Researcher: The target is a helix-turn-helix transcriptional regulator from Desulfovibrionaceae, possibly just one domain of it.

Target sequence: MFKSNIKKIMNEKKVTIRDAVEVSGLSSATIHKLRDDEGIAECRLSTLAKIGSALGVKTKRLYDEVEDRMVEKE

The starting design is an 85-residue minibinder: SVEREASRLVDEFDELDLWKKTEEAIEKVAEFVRRARSPEVAVRFLEILLADGEKGLREDPNVPWGRGYVEALRRLLREERRKLQ

This is the structural model for those sequences.
């Protein structure tokens, strides 16, 4: 499954939702979707590229692929 | 100014992160409209949200809560505009 890093990156760079909308050209609904773990998994790479460009980061920085099971620590 | 006040409300609303919670989002919009300093601020707040919401529907027309949210914004905006006539 995927984890979105977009909220974290926006907080670190002090980019508001409105800032991201203005620079990326995406709606706030799409920005919120991208910030959600389930939402980012459903988005097109082209959409991720737009928000990545707006934030000044490569698309691969926007998410992480994580194990579904976190019960077993190793 | 009206624009600055409305923009602040939009920022505050966006940070609530309610995109999957349509009924809660509509309820919060109505709350923010009631808190707005004037009908002019409320109208501008709703105009910004509506334009953005319509763009969101063009980007993903299949989200059921997006259409209901946009329709609620249109209704609220019509009602607030009547206060200015």
């Amino acid at each position: 499954m995927f984890k979105s890093n977009i909220k974290k990156i926006m907080n670190e760079k002090k980019v508001t939702i409105r800032d991201a909308v203005e620079v990326s050209g995406l709606s706030s609904a799409t920005i919120h979707k991208l910030r959600d773990d389930e939402g980012i998994a459903e988005c097109r790479l082209s959409t991720l590229a737009k928000i990545g460009s707006a934030l000044g980061v490569k698309t691969k920085r926007l998410y992480d692929e994580v194990e579904d099971r976190m019960v077993e620590k190793e | 100014s009206v624009e600055r006040e409305a923009s602040r409300l939009v920022d505050e609303f966006d940070e609530l992160d309610l995109w999957k919670k349509t009924e809660e989002a509509i309820e919060k919009v109505a709350e923010f409209v009631r808190r707005a300093r004037s009908p002019e601020v409320a109208v501008r707040f709703l105009e910004i949200l509506l334009a953005d919401g319509e763009k969101g529907l063009r980007e993903d027309p299949n989200v059921p809560w997006g259409r209901g949210y946009v329709e609620a914004l249109r209704r609220l905006l019509r009602e607030e505009r009547r206060k200015l006539q």

How does it sit?

Modeller: All structures and outcomes here are computed predictions, not assay results. The binder's first helix lies against target I17, R18 and H32. In the following loop, W19 rests on target H32, K33 and D36, while K20 pairs with target D36 and E38. From helix 3, D52 and E59 hydrogen-bond to target S27, S28 and T30, and nearby D60 pairs with target K33.

Researcher: What happens with K20->R and E59->K?

Modeller: Predicted affinity is much lower, and no reliable pose emerges. Arginine keeps the charge at 20, so I suspect the reversal at 59, since lysine cannot accept hydrogen bonds as glutamate does. Neither mutation is isolated, though.

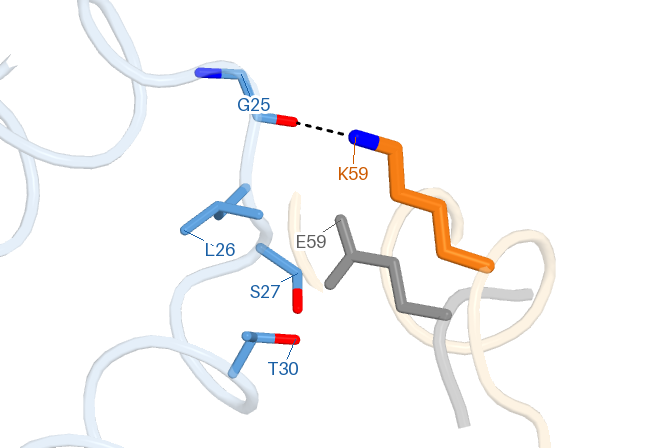
E59->K beside target G25, L26, S27 and T30, with the old side chain gray, the new one orange and target residues blue. In every panel, a dashed line is a polar contact in that particular model; only those that persist from model to model count as bonds in the text.

Researcher: And E3->K, W19->Y, D52->G and K55->L?

Modeller: They are expected to hurt. Glycine removes the carboxylate that bonded to target S28, but with four mutations and an uncertain pose, the cause stays open.

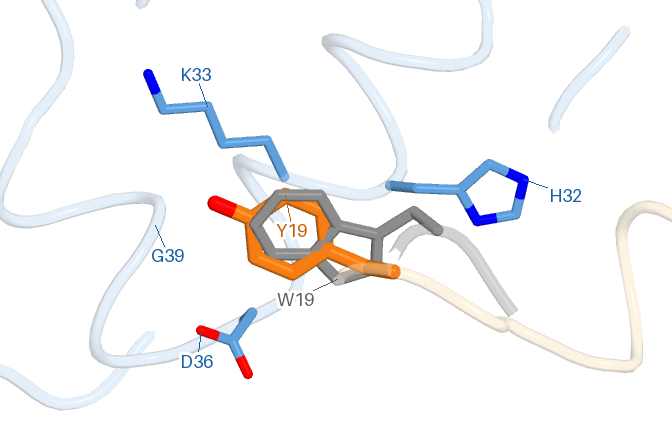
W19->Y near target H32, K33, D36 and G39.

Researcher: What about W19->S, K20->F, K55->R and D60->A?

Modeller: This is expected to be a far weaker binder, again without a trustworthy pose. Losing the ring at 19 and the charged partners of target K33, D36 and E38 may be too much at once.

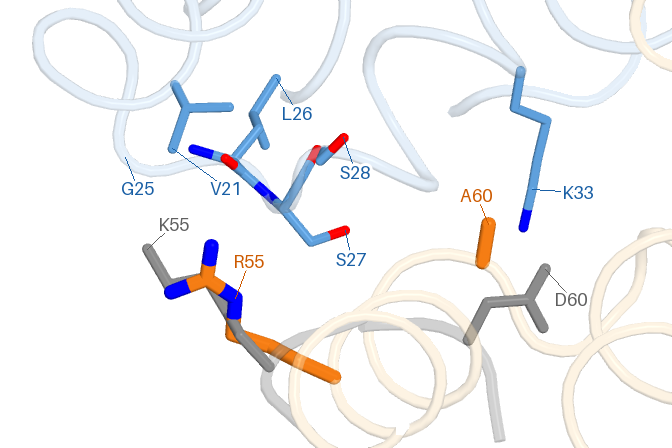
K55->R and D60->A near target V21, S27, S28 and K33.

Researcher: Suppose we combine S7->M, D14->S, K20->Y and K55->L.

Modeller: That is predicted to be neutral. M7 and Y20 trade polar bonds for packing on target R18 and D36, and L55 still touches target S27. S14 keeps the backbone hydrogen bond to target H32, which needs no particular side chain.

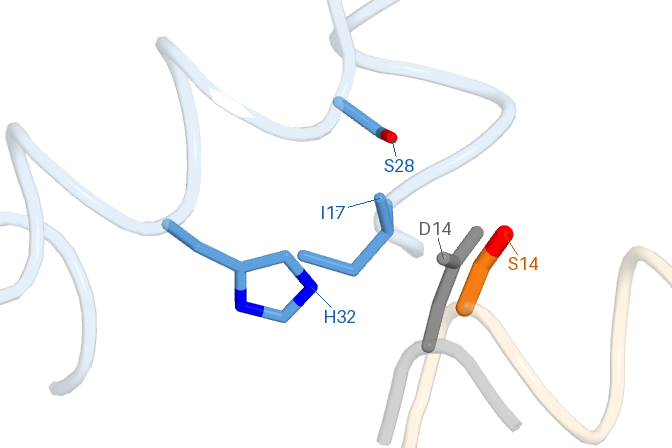
D14->S with target I17, S28 and H32.

Researcher: What does D11->Y do in helix 1?

Modeller: Its predicted effect is strongly positive. The aspartate only grazed target R18, whereas the ring lies against target T16 and R18, probably burying more surface. Binder E15 also reaches target I17, and L16 replaces D17 in hydrogen-bonding to target H32. This becomes the best design so far.

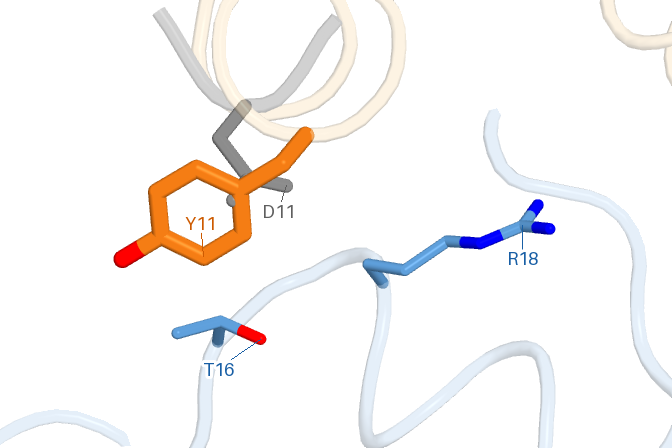
D11->Y with target T16 and R18.

Researcher: On top of that, D14->Y and W19->Y?

Modeller: Predicted affinity is higher, so both carry forward. Y14 extends from target I17 to V21 and S28, plausibly covering a partly hydrophobic patch that aspartate could not. Y19 keeps tryptophan's contacts and adds target G39. The credit cannot be divided between them.

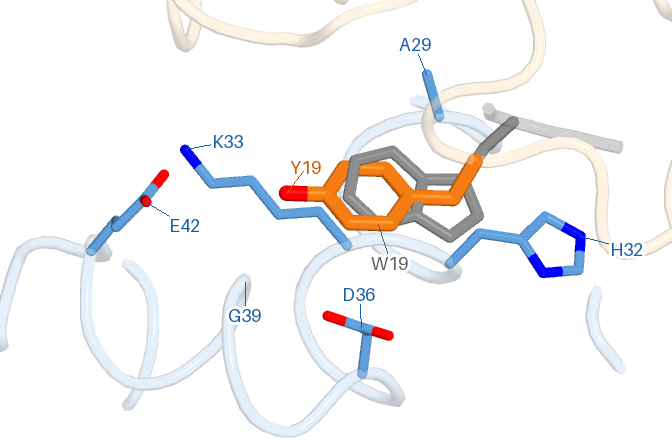
W19->Y with target H32, K33, D36 and G39.

Researcher: Next door, E15->Y?

Modeller: It is predicted to be highly deleterious. Glutamate packed on target I17 and hydrogen-bonded to its backbone, while tyrosine finds no lasting partner. Binder Y14 also slips off target V21, suggesting that E15 helps seat the helix.

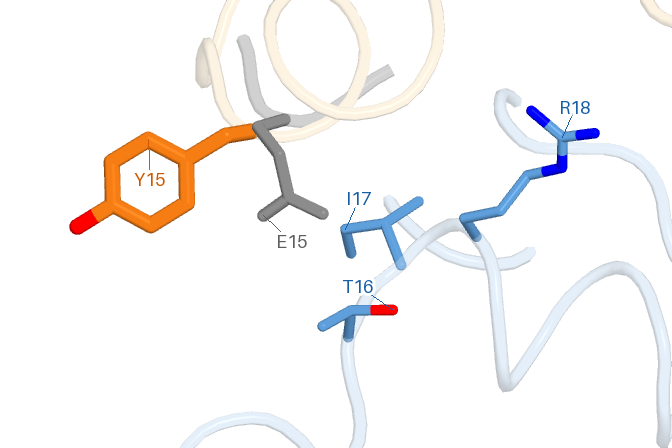
E15->Y near target T16, I17 and R18.

Researcher: How does Y19->I fare in the loop?

Modeller: It is expected to hurt badly. Isoleucine retains target H32 but loses K33, D36 and G39. A short, branched side chain apparently cannot span the surface that the ring covers.

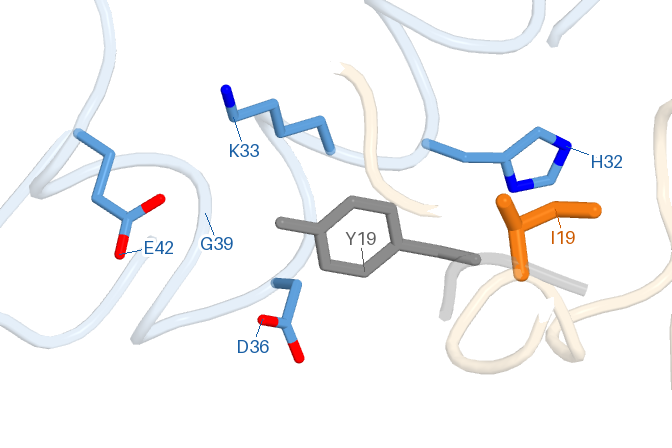
Y19->I near target H32, K33, D36 and G39.

Researcher: And E59->R in helix 3?

Modeller: The predicted effect is sharply negative. The hydrogen bonds to target S27 and T30 disappear, and arginine brings its positive charge close to target K50, where it is probably repelled.

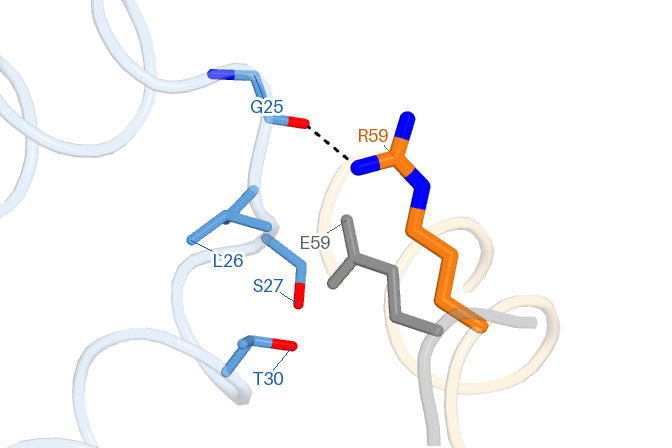
E59->R near target G25, L26, S27 and T30.

Researcher: What about S7->D with L76->R?

Modeller: Predicted affinity is lower. D7 gains a salt bridge to target R18 where serine had no stable contact, and position 76 in helix 4 stays off the target. The contacts don't explain the drop.

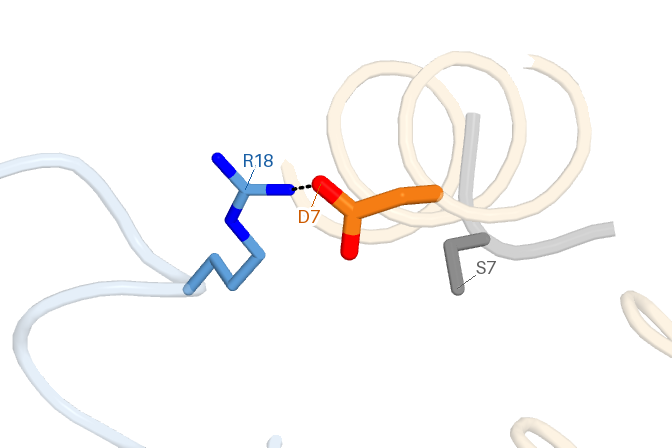
S7->D with target R18.

Researcher: Now Y11->D, Y14->F, L16->V and L76->R?

Modeller: This is expected to be a stronger binder, and becomes the best design so far. D11 swaps ring packing for a salt bridge with target R18. That arginine also gains packing from binder F14 and V10 and hydrogen bonds from S7. V16 keeps the backbone bond to target H32, and R76 remains outside the interface. Surrounding the arginine may be the benefit, though no mutation is isolated.

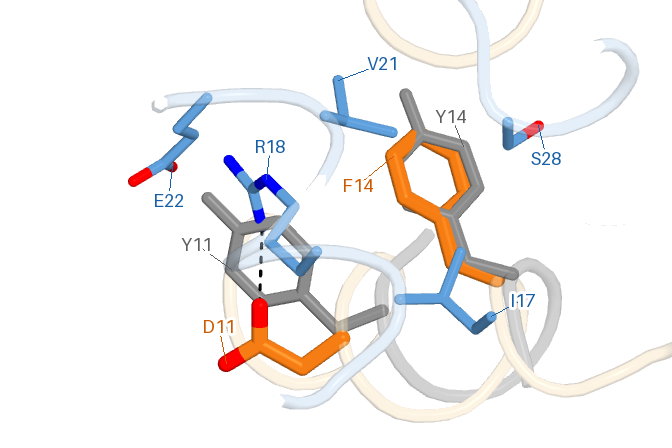
Y14->F and Y11->D with target I17, R18, V21 and S28.

Researcher: From there, F14->I, Y19->W, E59->L and D60->S?

Modeller: Together they are predicted to be very deleterious, and the pose moves. I14 misses target V21, W19 holds only target H32, L59 loses glutamate's hydrogen bonds, and S60 cannot form the salt bridge to target K33. Any of these could contribute.

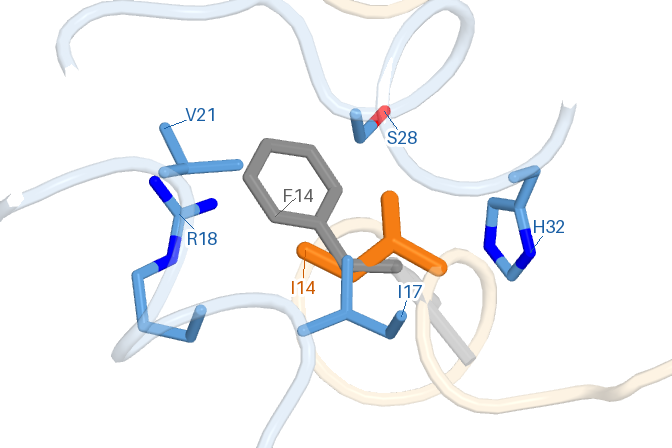
F14->I near target I17, R18, V21, S28 and H32.

Researcher: How about F14->Y and W65->Q?

Modeller: Predicted affinity is essentially unchanged, so neither is kept. Tyrosine makes the same contacts as phenylalanine, suggesting that the ring is what counts. Q65 in helix 4 mostly gives up tryptophan's packing on target A29, which seems dispensable.

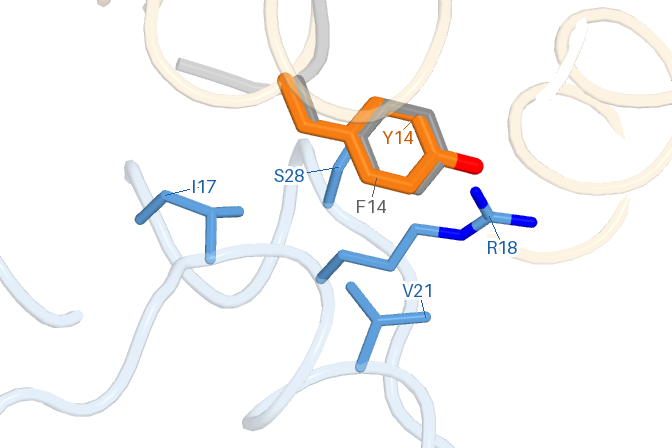
F14->Y with target I17, R18, V21 and S28.

Researcher: And E15->Y, L18->H, Y19->F and E59->L?

Modeller: Expect a much weaker binder from the prediction. Y15 moves from target I17 to T16, H18 and F19 lose steady contact, and L59 merely packs on target L26. Since E15->Y alone was already expected to hurt, this says little about phenylalanine at 19.

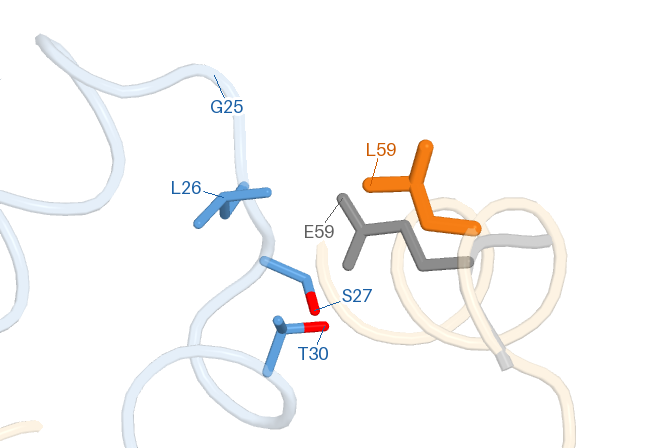
E59->L near target G25, L26, S27 and T30.

Researcher: What does F14->E do alone?

Modeller: It has a large negative predicted effect. Glutamate keeps the backbone bond to target H32 but loses target R18 and V21, and binder S7 and V10 leave R18 too. Even beside an arginine, an acid seems a poor substitute for the ring.

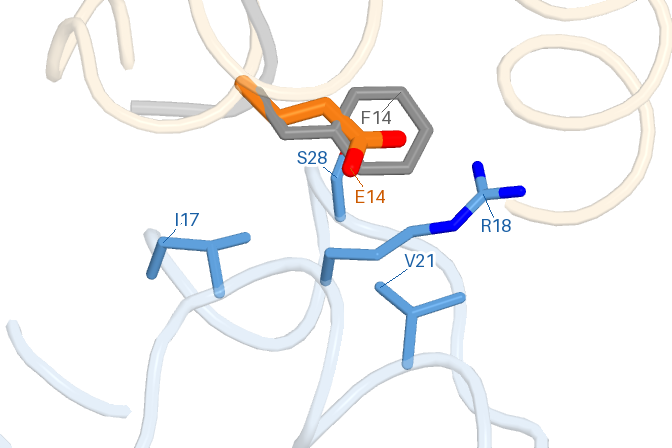
F14->E near target I17, R18, V21 and S28.

Researcher: What about E59->R in the present background?

Modeller: It is expected to hurt here too. Arginine finds a hydrogen bond to the backbone of target G25, but gives up target S27 and T30 and again approaches the like-charged K50.

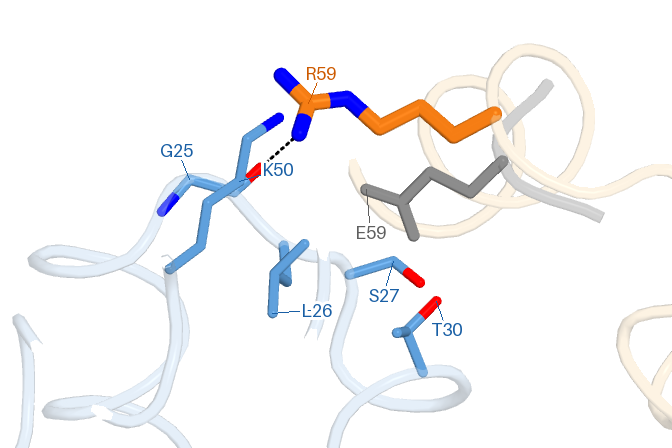
E59->R with target G25, S27, T30 and K50.

Researcher: And L18->E, Y19->H, K55->H and E59->S?

Modeller: Predicted affinity is far lower. E18 forms salt bridges with target K7 and R35, and H55 keeps lysine's contacts, but H19 and S59 no longer engage the target. The new charge pairs apparently cannot replace those anchors.

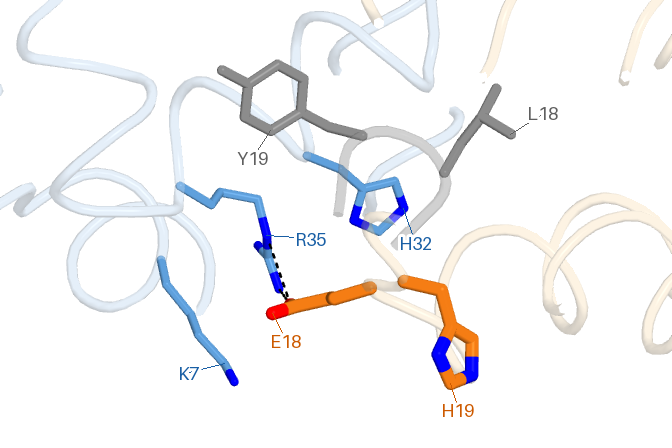
Y19->H and L18->E near target K7, H32 and R35, with the old binder laid onto the new pose.

Researcher: What does D60->E do?

Modeller: It is predicted to be neutral, so D60 stays. The longer acid keeps the salt bridge to target K33 and adds some packing there. Either length seems to serve.

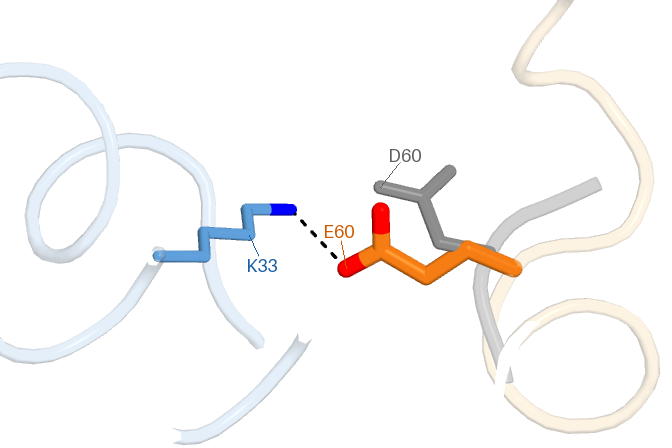
D60->E with target K33.

Researcher: So which design is best overall?

Modeller: The one carrying D14->F, L16->V, W19->Y and L76->R, with position 11 back at aspartate. It is expected to be a much stronger binder than the start, and its modelled interface is confident.

Final sequence: SVEREASRLVDEFFEVDLYKKTEEAIEKVAEFVRRARSPEVAVRFLEILLADGEKGLREDPNVPWGRGYVEALRRRLREERRKLQ

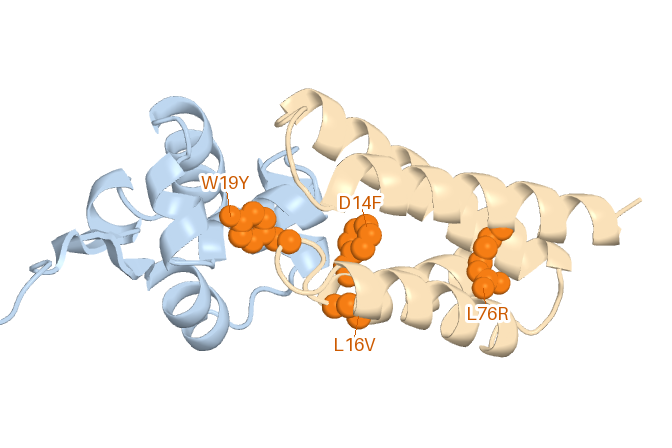
The final complex, with the target pale blue, the binder pale orange and side chains that differ from the start as orange spheres.

Researcher: What does this target want from a binder?

Modeller: The predictions favor two aromatic anchors: phenylalanine or tyrosine at binder position 14, over target I17, R18, V21 and S28, and tyrosine at 19, across target H32, K33, D36 and G39. They also favor glutamate at 15 for the backbone of target I17, and at 59 for target S27 and T30. Target R18 is well served by binder S7, V10 and D11 together, although tyrosine at 11 helped in an earlier background. Binder D52 bonds to target S28 but is never changed alone, either acid suits 60, and 20, 55 and 65 look more forgiving.

The predictions argue against an acid at 14, tyrosine at 15, isoleucine at 19 and a positive charge at 59, and against giving up an anchor to gain a salt bridge.